The starting design was a helical minibinder of 91 residues, modelled with its first two helices lying against a ferredoxin from Volvocaceae.

Target sequence: MTGPEPMPTTATATAPTAGKAAPMGGTMARGRMRECIDNCRDCETICEETISHCLNKGGAHAQPDFVLLLADCAVICRTSARFMIHGSLHHVHTCGACAKVCDACADDCESLMGATGGGREDDIMRKCADMCRTCAKSCAKMAATAGGGSA

Starting binder: SEEEERRRKERLEQNVRTFQNLFDFFRNLPIIDETIYSVLELILPYLSKKIREAKEAARSEEEWELIRELERIERELRAFLREAKRDLARR

In silico complex, binder last:
Amino acid sequence: MTGPEPMPTTATATAPTAGKAAPMGGTMARGRMRECIDNCRDCETICEETISHCLNKGGAHAQPDFVLLLADCAVICRTSARFMIHGSLHHVHTCGACAKVCDACADDCESLMGATGGGREDDIMRKCADMCRTCAKSCAKMAATAGGGSA
Amino acid sequence: SEEEERRRKERLEQNVRTFQNLFDFFRNLPIIDETIYSVLELILPYLSKKIREAKEAARSEEEWELIRELERIERELRAFLREAKRDLARR
Repeated sequence: MTGPEPMPTTATATAPTAGKAAPMGGTMARGRMRECIDNCRDCETICEETISHCLNKGGAHAQPDFVLLLADCAVICRTSARFMIHGSLHHVHTCGACAKVCDACADDCESLMGATGGGREDDIMRKCADMCRTCAKSCAKMAATAGGGSA
Repeated sequence: SEEEERRRKERLEQNVRTFQNLFDFFRNLPIIDETIYSVLELILPYLSKKIREAKEAARSEEEWELIRELERIERELRAFLREAKRDLARR
């Protein structure tokens, strides 16, 4: 019979009511995060493989700022995946940056494909562009789920 | 043929520009961390491969002059990597 009111008088009342997630979001949210982690890991790998491919090909593919962008993309993808694996609330910031870097990387990959004539385009460049676009989309979604909090 | 020789020379000129630009860009970054070191280290086998291929195909003194430029870039890159590795080991 003792239904004390301690819950209303303690820290429980300080949480924003709008911040409460629907119960069904928990399972779906974990599935989306796992998918984003996998995308980031795959994107890190393809960016690293694409550096080797481009250095072998030379010319426009081996421009230093594109090679650097591929290296940076791999780094931010790895970092974002690790923050999500750790359950860090700060993954929203790394995922936001990752989405932007992956889109820039995809833009450059696609530009190189267009410049060399589309028919027999480079399989590695196409794979890298597609993976970067996929990773950018999933990371943007992860960054957007931060609507309930600020860091 | 003249066209084949012109294409070989153009490829060599492009390779010299490519590897010189790569080396100059990365060595002039403010700090050489493990990521940048790995990129520079990765450049080396592809530069060495291009040198070997060019030596097998070269037929003119102009081509050999360009090959010697690539070899200079390779030597400078190897020396840079040795110093950068020492600096990384101290961290």

On the binder's first helix, L22, F25 and F26 covered a nonpolar patch formed by target L55, A62, P64, V67 and L68, while binder Q14 rested on G59 in a target loop. On the second helix, L42 met target I51 and L55, I43 also met L55, and Y46 lay across target S52, L55 and N56. Binder K49 hydrogen-bonded to target N56, and binder K50 to that residue's backbone.

All structures and outcomes described here came from computation, and none was checked in the laboratory. Each variant was built from, and compared with, the best design so far, called the reference.

## Variant 1: F25Y and I43E

Together, F25Y and I43E were predicted to be severely damaging. No reliable bound arrangement emerged, so the new contacts were unknown. The mutations put a hydroxyl where F25 had met target P64 and L68, and a charge where I43 had met target L55. Burying either group could be costly, but their effects were not separated.

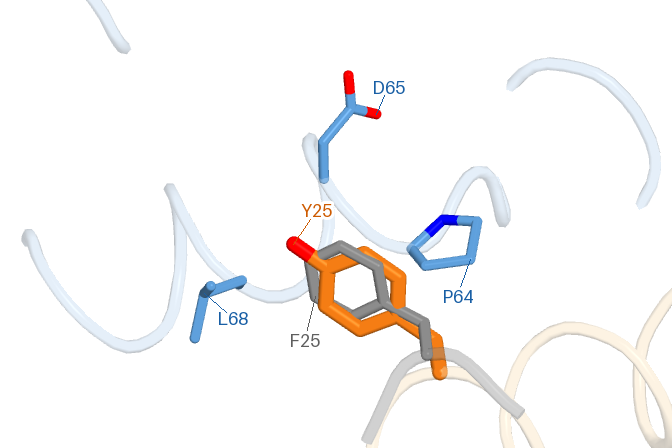
Binder mutation F25Y, with the old side chain in gray, the new one in orange, and target P64, D65 and L68 in blue. Only one of the repeated predictions is pictured each time, with dashes for its possible hydrogen bonds; the discussion ignores those that don't recur across predictions.

## Variant 2: F25M and Y46I

The pairing of F25M and Y46I was predicted to be tolerated, with about the same binding, and was not kept. Binder M25 touched target P64 and D65 but left L68, and I46 held target L55 and N56 but left S52. The first helix gained contacts, including a hydrogen bond from T18 to the backbone of target G59, while binder L42 and K49 lost theirs. Gains and losses may have cancelled.

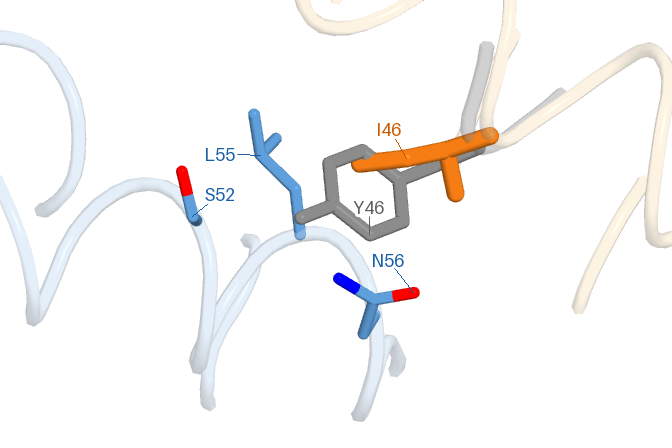
Binder Y46I beside target S52, L55 and N56.

## Variant 3: Y46F and E65R

With Y46F and E65R, predicted binding was stronger, and both mutations entered the reference. Binder F46 covered target S52, L55 and N56 just as tyrosine had, while position 65, on the binder's third helix, made no lasting target contact before or after. Dropping the hydroxyl may have made the ring easier to bury, although this variant alone could not assign the credit.

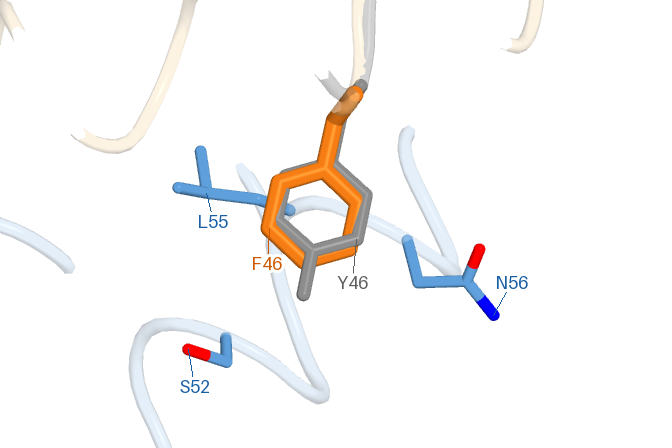
Binder Y46F with target S52, L55 and N56.

## Variant 4: L42F

L42F gave much lower predicted affinity. The phenylalanine kept leucine's contacts with target I51 and L55 and also reached S52. Touching more of the target need not mean fitting it better, and the rigid ring may have crowded this part of the interface.

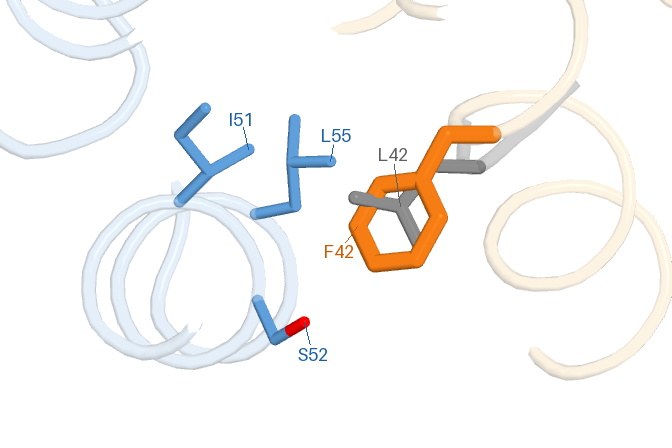
Binder L42F near target I51, S52 and L55.

## Variant 5: T18L

T18L was predicted to be highly damaging. Threonine had only grazed target G58, G59 and A62, whereas leucine settled against G58 and A62. Meanwhile, binder L22 lost target A62, binder L42 lost target L55, and binder K50 lost its hydrogen bond. The bulkier side chain may have nudged the helices out of position.

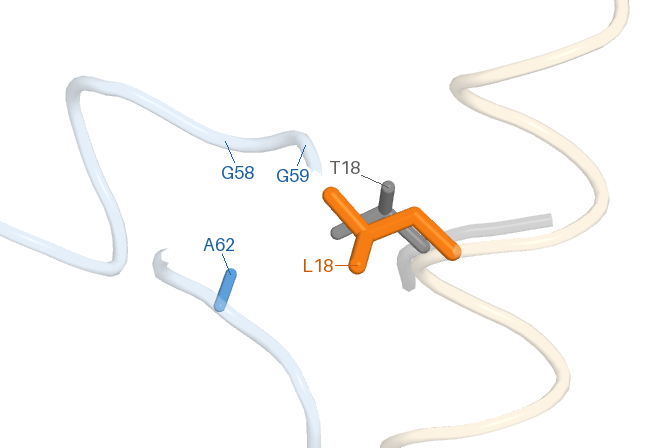
Binder T18L alongside target G58, G59 and A62.

## Variant 6: L22W

After L22W, predicted binding was far weaker. Leucine had nestled among target L55, A62 and P64. Tryptophan left L55, hydrogen-bonded to the A62 backbone and spread over target Q63, P64, V67 and L68. Binder F26 lost its hold on V67 and L68, suggesting that the large ring displaced it. New hydrogen bonds from binder T18 and N21 to target Q63 apparently did not compensate.

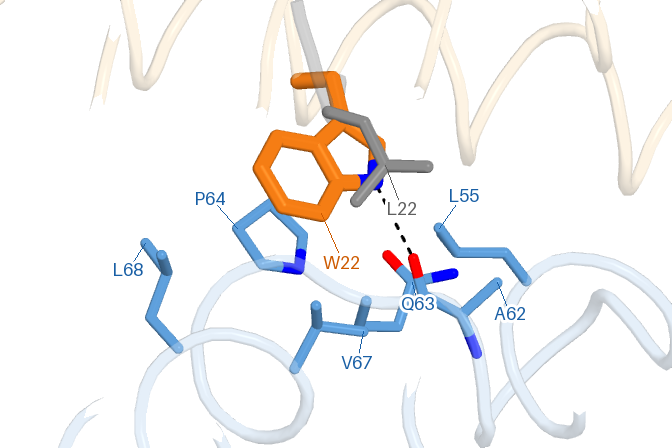
Binder L22W among target L55, A62, Q63, P64, V67 and L68.

## Variant 7: F25W

F25W lowered predicted affinity sharply. Tryptophan retained the contacts with target P64 and L68 and added D65, but binder K49 lost its hydrogen bond to target N56. Extra bulk on one helix may have disturbed the seating of the other, though the same bond was lost at no net cost in variant 2.

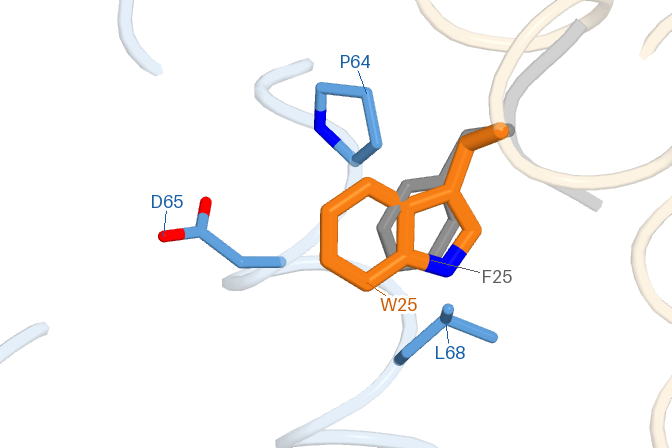
Binder F25W next to target P64, D65 and L68.

## Variant 8: L42G

L42G weakened predicted binding. Leucine had leaned on target I51 and L55, while glycine hardly reached L55, and binder K49 and K50 no longer bonded to target N56. Glycine removes the side chain and tends to loosen a helix, and either effect could have contributed.

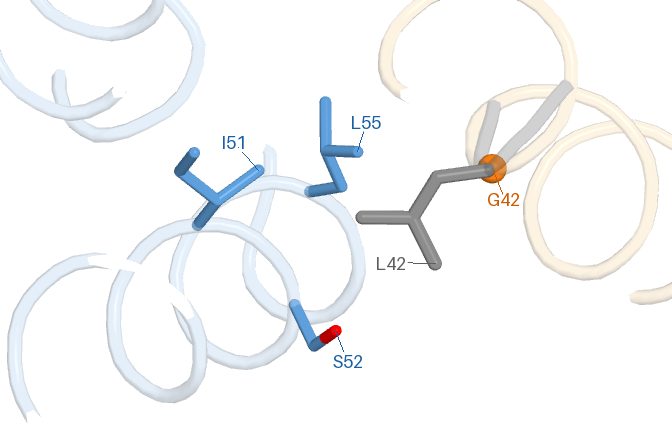
Binder L42G with target I51, S52 and L55.

## Variant 9: F26W

For F26W, predicted affinity was much lower. Both rings lay against target V67 and L68, so the contacts did not explain the loss. The broader tryptophan may simply have matched that surface less well.

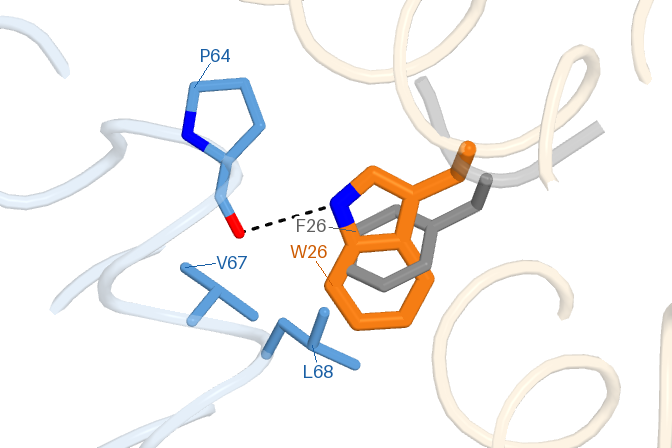
Binder F26W beside target P64, V67 and L68.

## Variant 10: K50D

The charge reversal K50D was predicted to be damaging. Lysine had hydrogen-bonded to the backbone of target N56, but aspartate made no persistent contact, and neighbouring binder K49 also let go of N56. Aspartate is short and cannot normally donate a side-chain hydrogen bond, which probably made it a poor substitute.

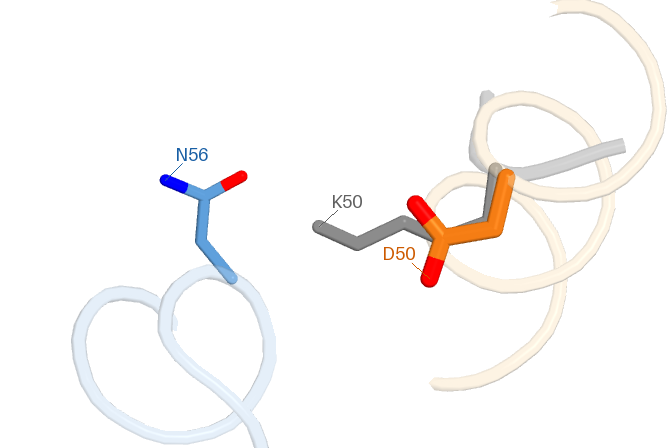
Binder K50D and target N56.

## Variant 11: T18Q and T35L

Combining T18Q with T35L made predicted binding far weaker. Both threonines had been at the fringe of the interface. Binder Q18 now met target G58 and A62 and hydrogen-bonded to the G59 backbone, while L35 pressed against target A71 and V75. Binder F25 gained target D65, but K50 lost its bond to target N56. Either larger side chain might have shifted the binder.

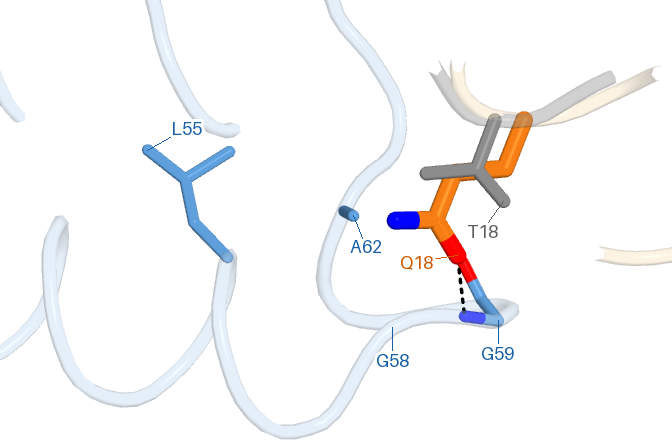
Binder T18Q near target L55, G58, G59 and A62.

## Variant 12: F26L and V39I

F26L and V39I were jointly predicted to be very damaging. Binder L26 kept target L68 but lost V67, and I39, much like the valine before it, only brushed the target. Binder L42 also lost target I51, and K49 its bond to target N56. Leucine may have been too small to replace the ring, but an effect of V39I could not be excluded.

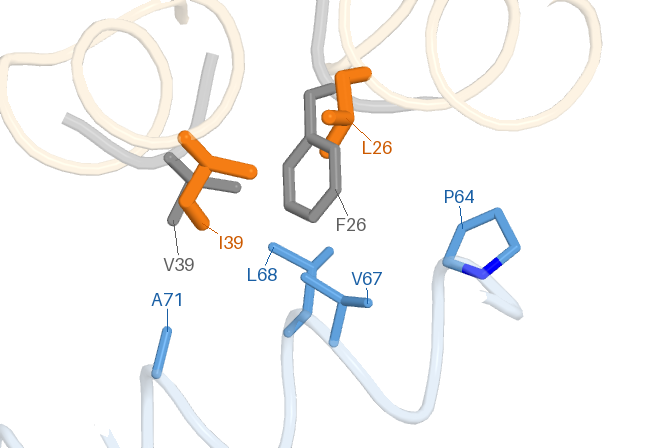
Binder F26L and V39I with target P64, V67, L68 and A71.

## Variant 13: L22Y

L22Y brought a large fall in predicted affinity. Like tryptophan, tyrosine abandoned target L55, bonded to the A62 backbone and lay against Q63 and P64. Binder T18 and N21 again bonded to target Q63, binder F26 again lost target V67 and L68, and this time binder K49 lost its bond too. The repetition suggested that large rings here rearranged the first helix's packing.

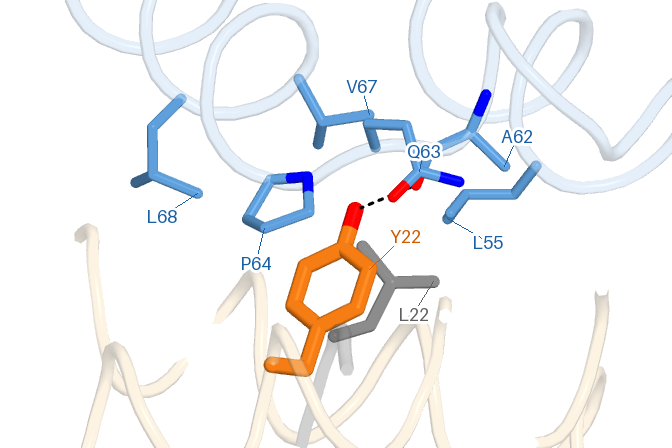
Binder L22Y among target L55, A62, Q63, P64, V67 and L68.

## Variant 14: L22V

With L22V, predicted binding was much weaker. Valine reached target L55 but not A62 or P64. On the binder's second helix, L42 lost target L55, and K49 and K50 lost their bonds to target N56. Taken with the aromatic substitutions, this pointed to a site closely matched to leucine's size.

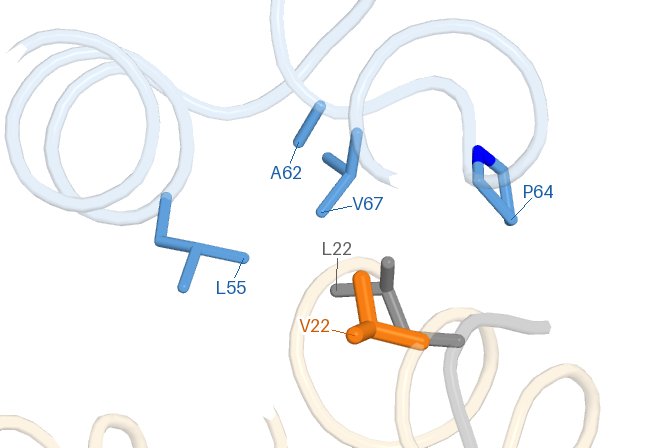
Binder L22V beside target L55, A62, P64 and V67.

## Variant 15: F46Y

The reversion F46Y was predicted to be damaging. Because binder R65 stayed in place, this comparison isolated position 46 and supported phenylalanine as a source of the gain in variant 3. Contacts with target S52, L55 and N56 were unchanged and offered no explanation. One possibility was that tyrosine's hydroxyl gave up water without finding a partner.

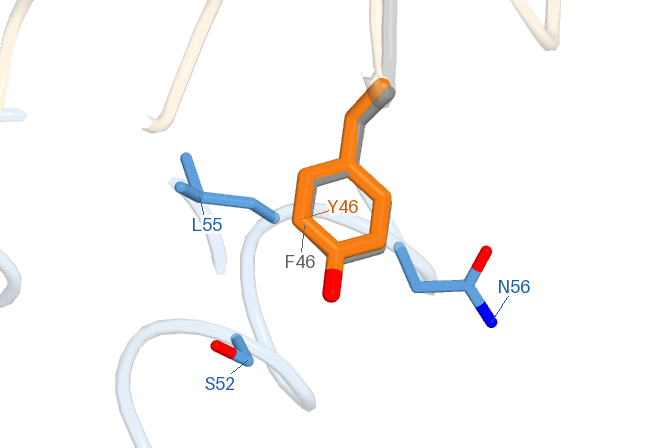
Binder F46Y alongside target S52, L55 and N56.

## Variant 16: N21Q and V39G

N21Q with V39G gave far lower predicted affinity, and the binder could not be placed on the target with confidence. Previously, binder N21 had only skimmed target P64, and V39 target V67 and A71. Glycine may have destabilized the second helix, but neither mutation was tried alone.

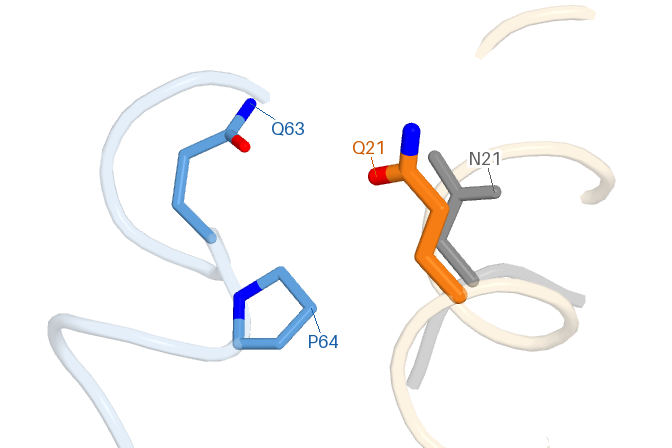
Binder N21Q near target Q63 and P64.

## Variant 17: T18D

T18D was predicted to be advantageous and was carried into the reference. Where threonine had made only glancing contact, aspartate sat against target G58 and hydrogen-bonded to the G59 backbone, with no losses elsewhere. A short hydrogen-bond acceptor plausibly suited the accessible backbone of this glycine loop. Glutamine had also bonded to G59 in variant 11, so the benefit may have depended on leaving the rest of the interface undisturbed.

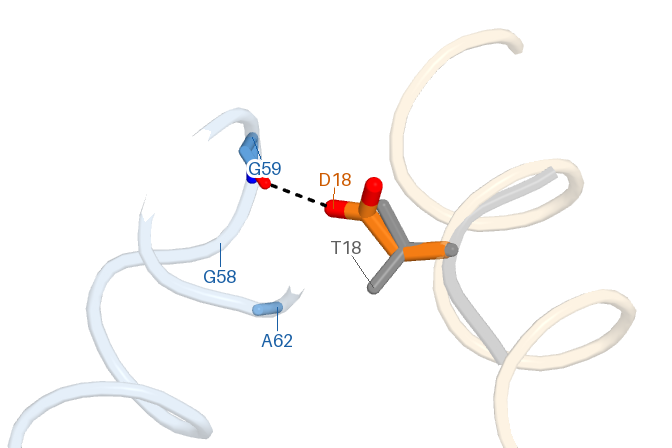
Binder T18D with target G58, G59 and A62.

## Variant 18: P45Y

P45Y raised predicted affinity and joined the reference. Neither residue made sustained contact with the target. Binder K50 gained packing against target N56, while L42 lost target I51 and L55, so the contacts gave no clear explanation. Proline interrupts a helix's backbone hydrogen bonding, and replacing it may have let the second helix settle more favorably.

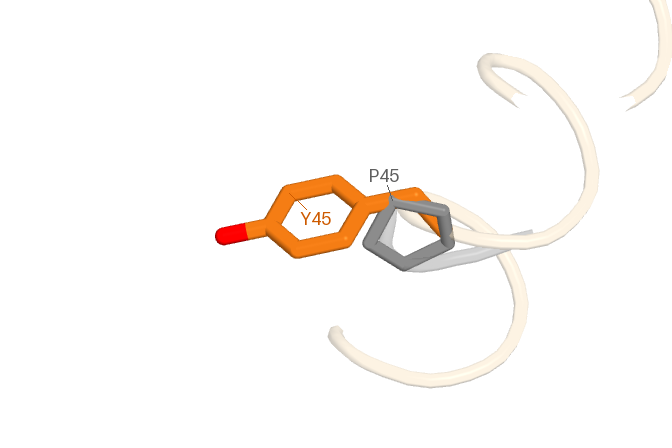
Binder P45Y, with no target residue near enough to be drawn.

## The resulting design

The best design overall carried T18D, P45Y, Y46F and E65R. Its predicted binding was far stronger than that of the starting design, and its interface was modelled with confidence.

Final binder: SEEEERRRKERLEQNVRDFQNLFDFFRNLPIIDETIYSVLELILYFLSKKIREAKEAARSEEEWRLIRELERIERELRAFLREAKRDLARR

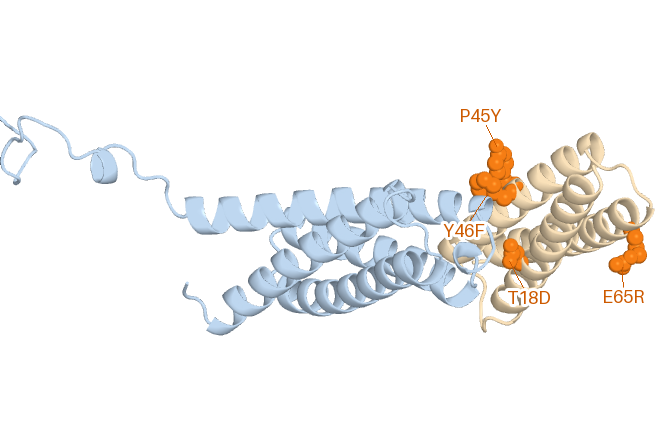
The whole final complex, with the target in pale blue, the binder in pale orange and the side chains that differ from the start as orange spheres.

The predictions favored a closely fitted nonpolar centre. On the binder's first helix, that meant leucine at 22 against target L55, A62, P64 and V67, and phenylalanines at 25 and 26 over the patch of target P64, V67 and L68. On the second, it meant a nonpolar residue such as isoleucine at 43 against target L55, and phenylalanine rather than tyrosine at 46. At the edges, the favored design kept Q14 on the target's glycine loop, added a short acceptor there at binder position 18, and used long donors, K49 and K50, for target N56. Away from direct contact, tyrosine was preferred to proline at binder position 45.

The predictions argued against larger aromatic side chains at binder positions 22, 25, 26 and 42, and against valine at 22, glycine at 42, leucine at 18 and aspartate at 50. Extra bulk in the centre was repeatedly disfavored even when it added contacts, whereas a short polar side chain at the rim, leaving the central packing intact, improved predicted binding.